# Mutations in a minibinder against DctD

The target was the C4-dicarboxylate transport transcriptional regulatory protein DctD from Devosia.

Target sequence: MSAAPASVLIADDGVANRLSLRLELEDRGLVVTEVWDGASAQLALTARSYDAVISDMWMPGTDGHSLVRALQAQNPDILVLVVTGGGSGLADPEAIARKWHAERVYLKPFDLRTLVGDLVGLLEARRSGG

Starting binder sequence: HPLSEDDRRTLEKARRLLRELYDYYRDADPEEARRVLREFFAQMGKPELGERFLPQLLREFEEYKREKQQ

No binder here was made or assayed, and all structures and binding effects were computed.

## p.Val36Phe

The p.Val36Phe mutant was predicted to be a worse binder than the starting design, which remained the parent. Val36, in the binder's second helix, had rested against target Ala16. The mutant could not be placed reliably, perhaps because an aromatic ring was too bulky there.

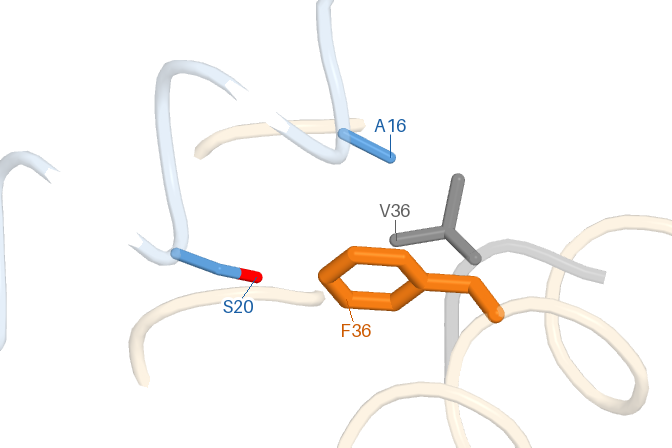
Mutation p.Val36Phe near target Ala16 and Ser20, with the old side chain gray, the new one orange and target residues blue. In every panel, a dashed line is a polar contact in that particular model; some don't hold up in repeat predictions, and the text doesn't count them.

## p.Glu20Ser

With p.Glu20Ser, predicted engagement with the target intensified greatly, and this mutant became the parent. Glu20, in the binder's first helix, had formed a salt bridge with target Arg22, whereas serine only grazed target Leu19. Binder Arg16 gained a salt bridge with target Asp27, and binder Leu17 and Glu39 settled against target Ser20 and Ala16, respectively. Binder Lys13 and Met44 stopped packing against target Glu24. The smaller side chain may have let the helices seat better, outweighing the lost charge pair.

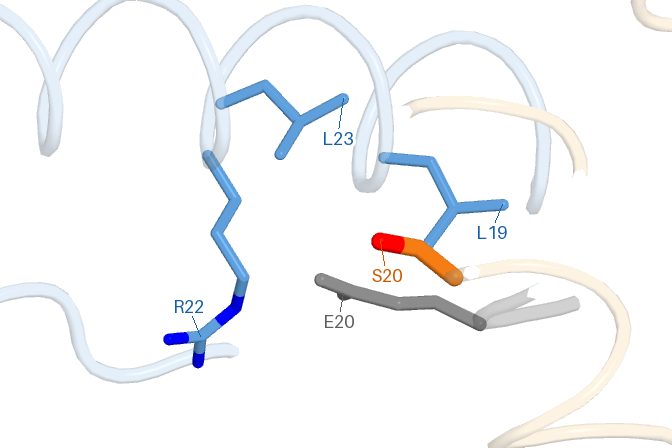
Mutation p.Glu20Ser near target Leu19, Arg22 and Leu23.

## p.Tyr24Phe and p.Gln43Asn

Combining p.Tyr24Phe and p.Gln43Asn made the modelled hold far looser. Binder Tyr24 had lain against target Leu19. Gln43, in the binder's second helix, had hydrogen-bonded to target Asn17 and Ser20, packed against Phe110 and made a backbone-to-backbone hydrogen bond with Leu112. No dependable binding mode emerged. The shorter asparagine may have fallen short of its partners, but the mutations' effects could not be separated.

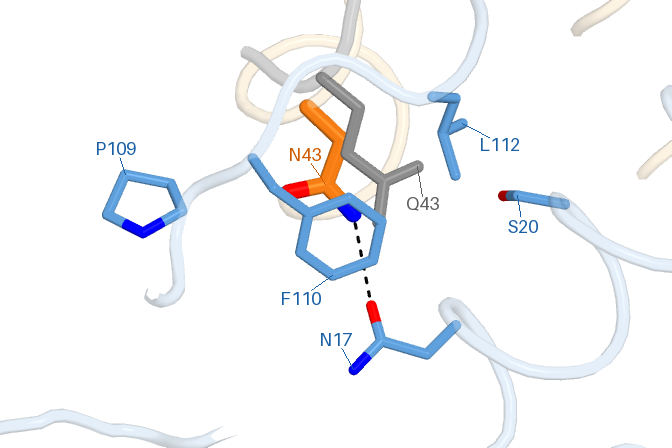
Mutation p.Gln43Asn near target Asn17, Ser20, Phe110 and Leu112.

## p.Tyr25Phe

The p.Tyr25Phe change hurt predicted binding severely. At this binder loop position, phenylalanine met target Val15 just as tyrosine had. Binder Tyr24 gained a hydrogen bond to target Arg18, while binder Gln43 lost its packing against target Phe110. These shifts did not readily explain so large a cost for removing a hydroxyl group.

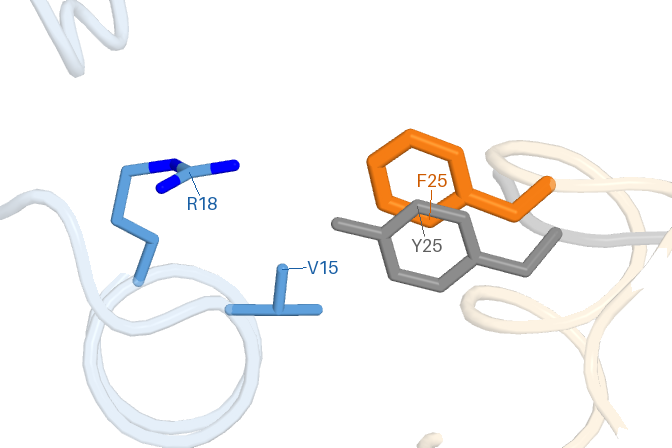
Mutation p.Tyr25Phe near target Val15 and Arg18.

## p.Val36Leu and p.Gln43Ser

The mutant carrying p.Val36Leu and p.Gln43Ser was probably a far worse binder, according to the prediction, and its position on the target was uncertain. Leucine may have crowded target Ala16, or serine may have been too short to reach target Asn17 and Ser20 as glutamine had.

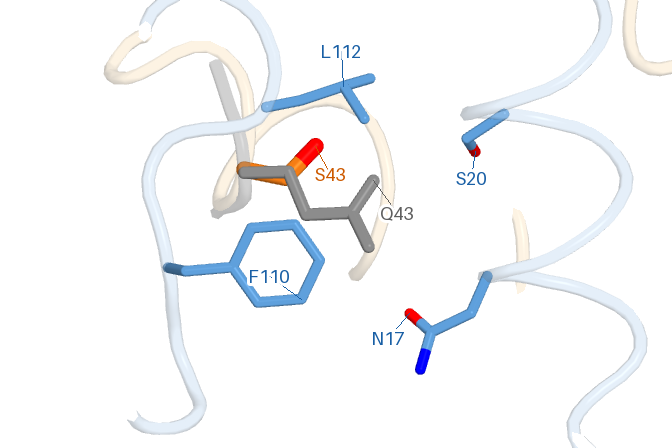
Mutation p.Gln43Ser near target Asn17, Ser20, Phe110 and Leu112.

## p.Arg16Ala and p.Val36Thr

With p.Arg16Ala and p.Val36Thr, computed engagement faded sharply, leaving no trustworthy arrangement of the complex. Arg16, in the binder's first helix, had lain against target Leu23 and paired with target Asp27, and alanine offered neither the reach nor the charge. Threonine kept valine's shape but brought a hydroxyl to the nonpolar contact with target Ala16. Either mutation could have been responsible.

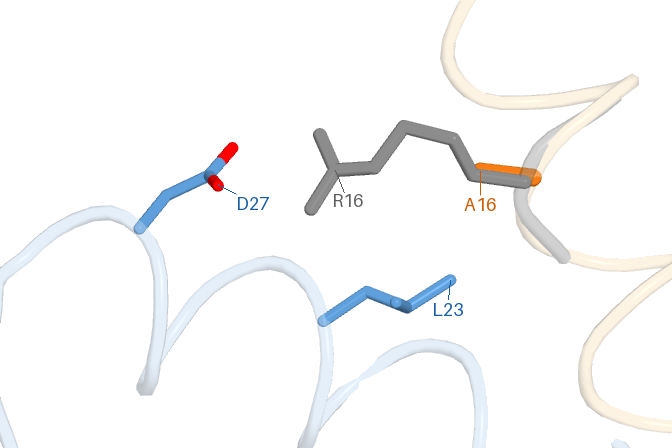
Mutation p.Arg16Ala near target Leu23 and Asp27.

## p.His1Asn

After p.His1Asn, the predicted hold was neither appreciably tighter nor looser, and the parent was kept. Neither residue at the binder's N-terminus made lasting contact with the target, which probably accounted for the tolerance. Binder Tyr24 picked up packing against target Arg22 without evident benefit.

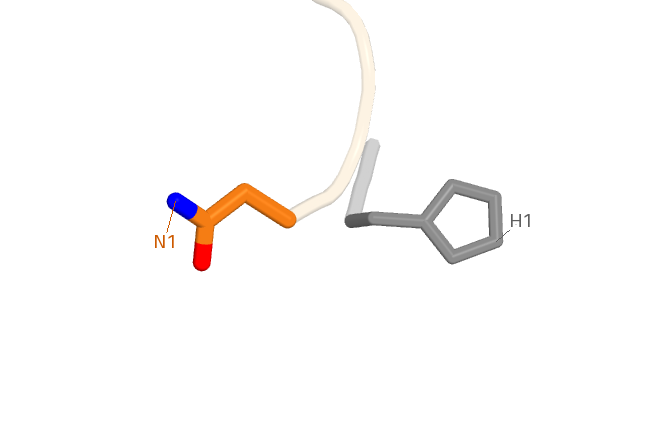
Mutation p.His1Asn, with no target residue close enough to be drawn.

## p.Val36Phe in the p.Glu20Ser parent

In this background, the p.Val36Phe change greatly harmed modelled binding. Valine had still packed against target Ala16, and phenylalanine again left the complex poorly defined. The serine at binder position 20 had apparently made no room for a ring at this site.

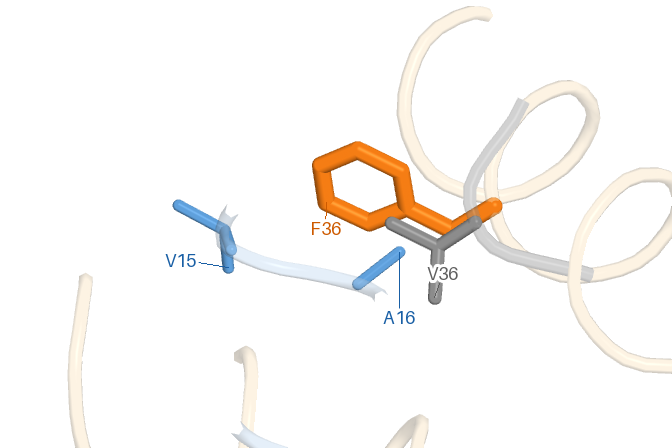
Mutation p.Val36Phe near target Val15 and Ala16.

## p.Lys13Val

The prediction marked p.Lys13Val as a much poorer binder. Lys13, in the binder's first helix, had formed a salt bridge with target Glu24, and the mutant found no reliable placement. Valine is short, uncharged and less suited to helices, so it probably served this acidic patch badly.

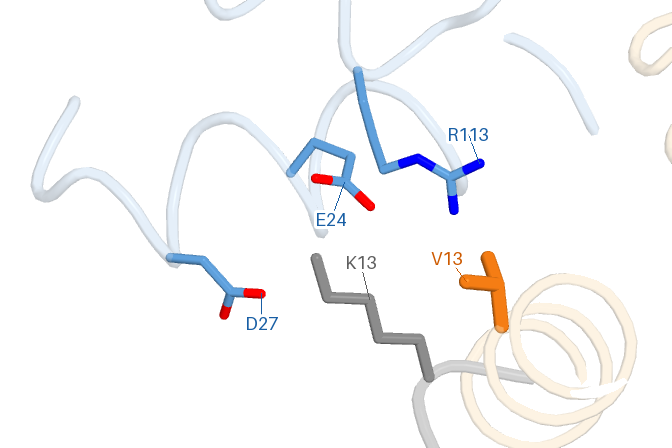
Mutation p.Lys13Val near target Glu24, Asp27 and Arg113.

## p.Leu17Phe

The p.Leu17Phe mutant's predicted engagement fell steeply. Leu17, in the binder's first helix, had nestled against target Leu19 and Ser20, whereas the mutant had no well-defined seat. Phenylalanine preserved hydrophobicity, so its larger, rigid shape was the likelier problem.

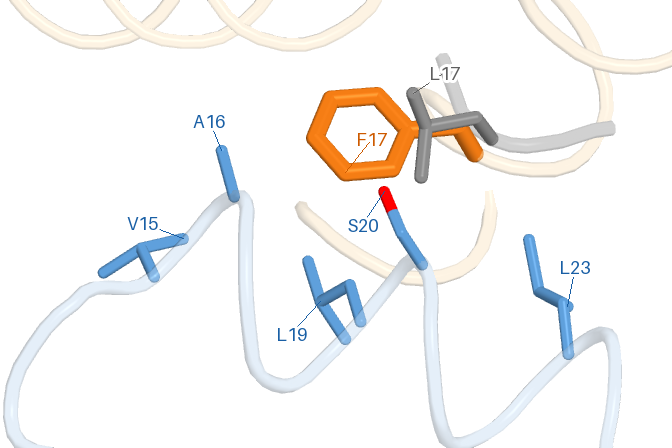
Mutation p.Leu17Phe near target Ala16, Leu19, Ser20 and Leu23.

## p.Leu21Ile and p.Gln43Phe

Together, p.Leu21Ile and p.Gln43Phe greatly loosened the computed hold, and the complex could not be modelled with confidence. Binder Leu21 had packed against target Leu19, a fit that isoleucine's branching near the backbone might have disturbed. Phenylalanine could not supply glutamine's side-chain hydrogen bonds to target Asn17 and Ser20. The individual costs remained unknown.

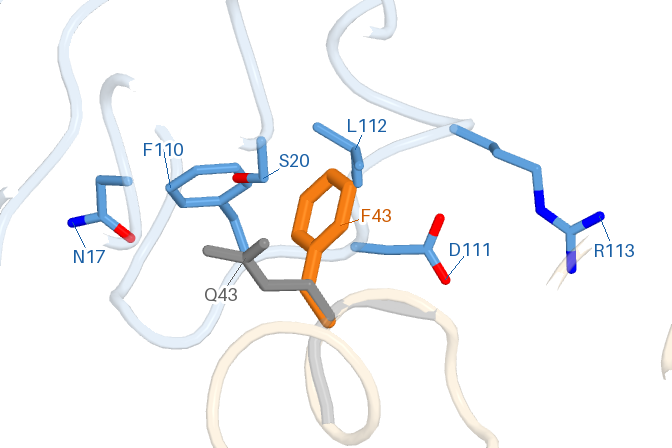
Mutation p.Gln43Phe, with the mutant laid onto the parent's pose, near target Asn17, Ser20, Phe110 and Leu112.

## p.Gln43Asp

The p.Gln43Asp change was highly damaging to predicted binding and gave no convincing docked structure. Here the binder's glutamine was replaced on its own. Aspartate is shorter, negatively charged and unable to donate side-chain hydrogen bonds. The result suggested that the site between target Asn17, Ser20 and Phe110 needed a neutral amide of glutamine's length, as the double mutants had hinted.

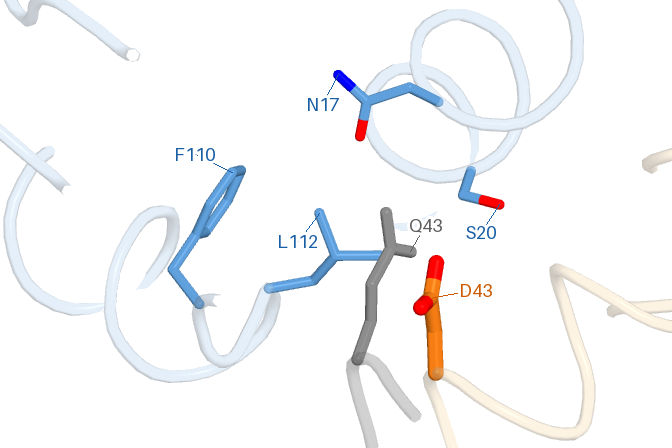
Mutation p.Gln43Asp near target Asn17, Ser20, Phe110 and Leu112.

## p.Leu17Tyr

The p.Leu17Tyr mutant was expected to be a far weaker binder. As with phenylalanine, leucine's packing against target Leu19 and Ser20 gave way to an uncertain placement. Both results pointed to a space that suited an aliphatic side chain better than a ring, with or without a hydroxyl.

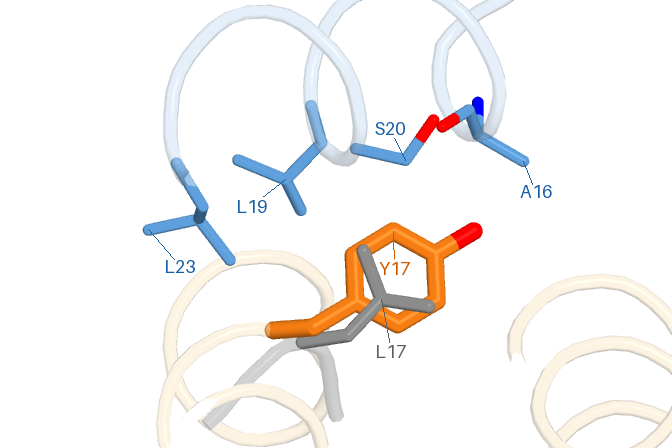
Mutation p.Leu17Tyr near target Ala16, Leu19, Ser20 and Leu23.

## p.Arg16Asn

With p.Arg16Asn, modelled engagement dropped drastically, and no binding mode was well supported. Asparagine was polar but lacked the long stem and positive tip that arginine had presented to target Leu23 and Asp27. This single mutation implied that length, charge or both mattered, consistent with the earlier alanine-containing mutant.

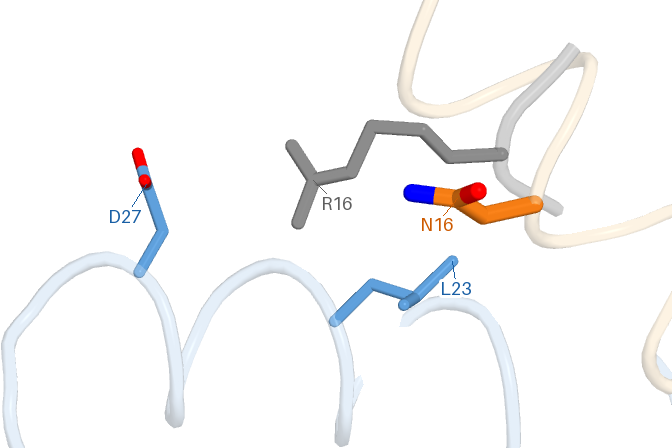
Mutation p.Arg16Asn near target Leu23 and Asp27.

## p.Phe40His

The effect of p.Phe40His was a much looser predicted hold. Phe40, in the binder's second helix, had leaned on target Leu112, while the mutant's location was left in doubt. Histidine's smaller, more polar ring was probably a poor partner for that hydrocarbon side chain.

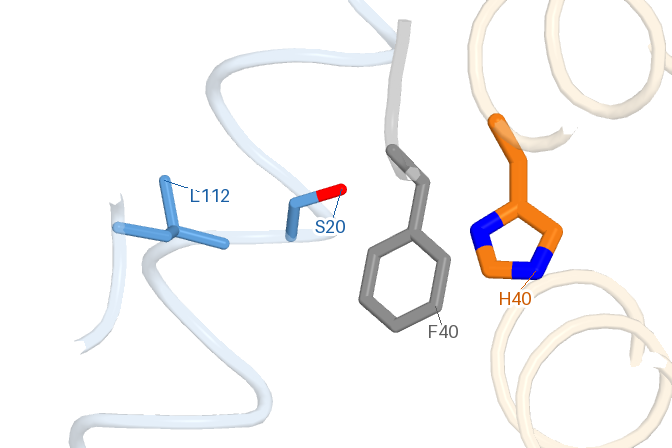
Mutation p.Phe40His near target Ser20 and Leu112.

## p.Val36Ala and p.Phe40Tyr

The paired p.Val36Ala and p.Phe40Tyr changes badly impaired computed binding. Alanine only brushed target Ala16, where valine had packed. Tyrosine kept the contact with target Leu112, added packing against Ser20 and hydrogen-bonded to Glu24. Binder Lys13 and Met44 also regained packing against target Glu24. However, binder Leu17 and Gln43 lost their contacts with target Ser20, and binder Glu39 left target Ala16. The new contacts apparently failed to compensate, though neither mutation could be singled out.

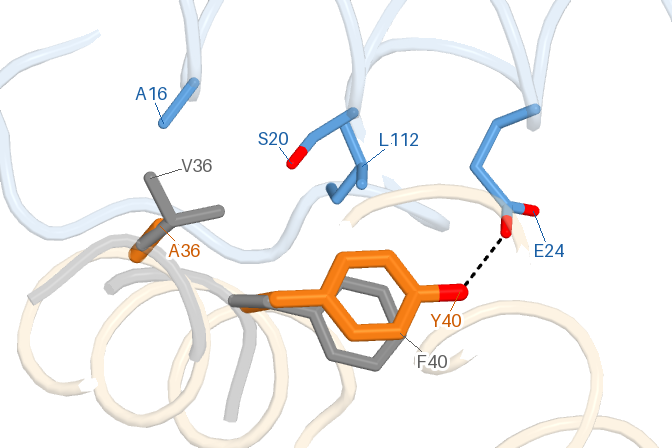
Mutations p.Phe40Tyr and p.Val36Ala near target Ala16, Ser20, Glu24 and Leu112.

## p.Val36Ser

The p.Val36Ser mutant was predicted to be a far poorer binder. Serine scarcely reached target Ala16. Binder Ser20 and Tyr25 gained packing against target Leu19, as did binder Lys13 against target Glu24, but binder Leu17, Glu39 and Gln43 lost the same contacts as in the preceding mutant. This recurrence suggested that valine's bulk helped set the position of both helices.

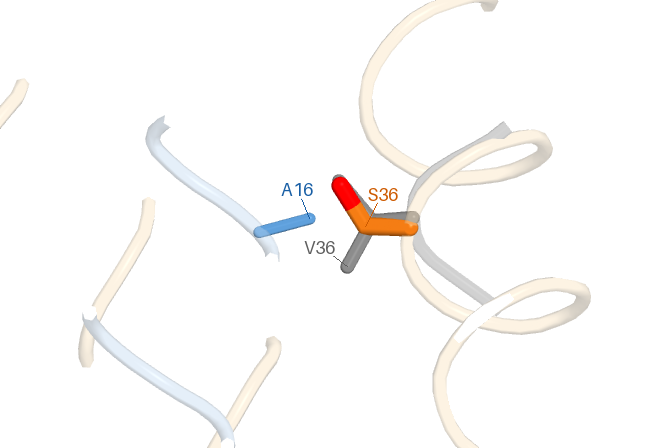
Mutation p.Val36Ser near target Ala16.

## p.Gln43Arg and p.Lys46Asn

With p.Gln43Arg and p.Lys46Asn, expected engagement weakened greatly, and the complex had no dependable geometry. Lys46, in a binder loop, had only skimmed target Arg113. Arginine's extra length and charge at the glutamine's site between target Asn17, Ser20 and Phe110 seemed the likelier cause, although this pairing could not establish it.

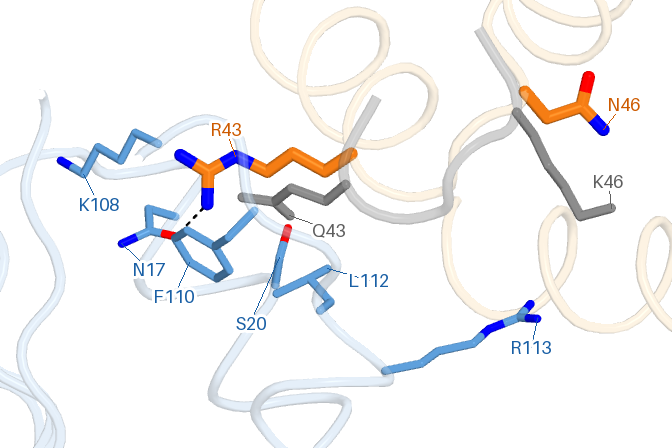
Mutations p.Gln43Arg and p.Lys46Asn near target Asn17, Ser20, Phe110 and Arg113.

## p.Thr10Ile and p.Tyr24Gln

Introducing p.Thr10Ile and p.Tyr24Gln tightened the predicted hold, and this mutant became the parent. Both sites lay in the binder's first helix. Thr10 had made no steady contact, and isoleucine just reached target Arg113. Glutamine traded tyrosine's packing against target Leu19 for glancing contacts with target Leu19, Arg22 and Glu34. Such light contacts did not explain the gain, which could not be assigned to either mutation.

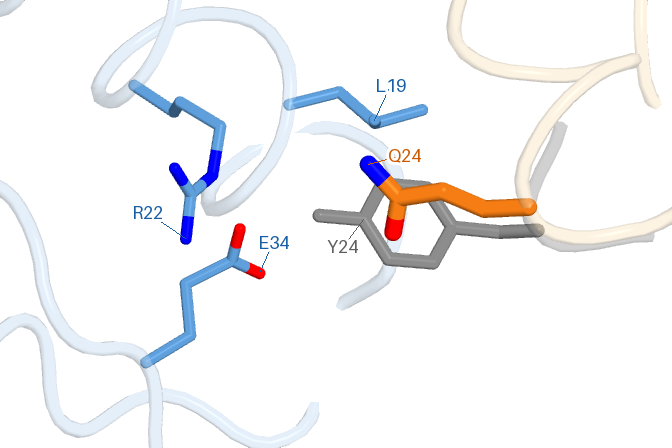
Mutation p.Tyr24Gln near target Leu19, Arg22 and Glu34.

## The resulting design

The best design carried p.Thr10Ile, p.Glu20Ser and p.Tyr24Gln. It was predicted to bind far better than the starting design, with a confidently modelled interface.

Final binder sequence: HPLSEDDRRILEKARRLLRSLYDQYRDADPEEARRVLREFFAQMGKPELGERFLPQLLREFEEYKREKQQ

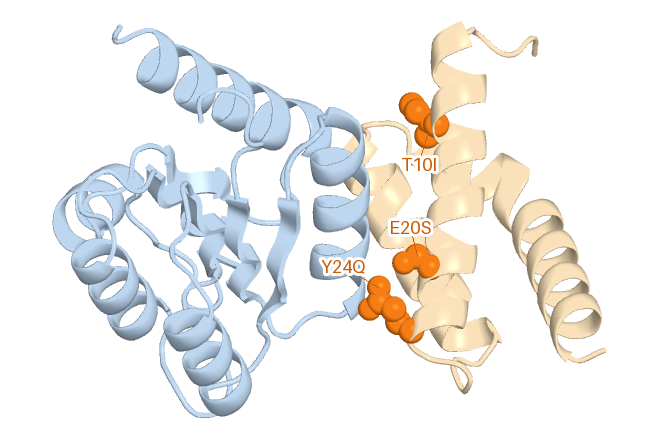
The final complex, with the target pale blue, the binder pale orange and side chains differing from the start as orange spheres.

## What the predictions favored

The predictions favored closely fitted nonpolar side chains on the binder: Leu17 against target Leu19, Ser20 and Leu23, Val36 against target Ala16, and Phe40 against target Leu112. Binder Leu21 also packed against target Leu19, and binder Met44 against target Leu112 and Arg113, though neither was varied alone.

Among the binder's polar residues, Gln43 supplied a neutral amide for target Asn17 and Ser20, and Tyr25 finally covered target Val15 and hydrogen-bonded to target Arg18. Long, positive side chains at binder positions 13 and 16 suited target Glu24 and Asp27, while binder Asp6 paired with target Arg113. Serine was preferred to glutamate at binder position 20, despite the lost salt bridge, and Ile10 and Gln24 were favored as a pair.

The binder changes to avoid, on these predictions, were aromatic rings at 17 or 36, a smaller polar residue at 36 or 40, loss of the hydroxyl at 25, short neutral side chains at 13 or 16, and replacement of the glutamine at 43.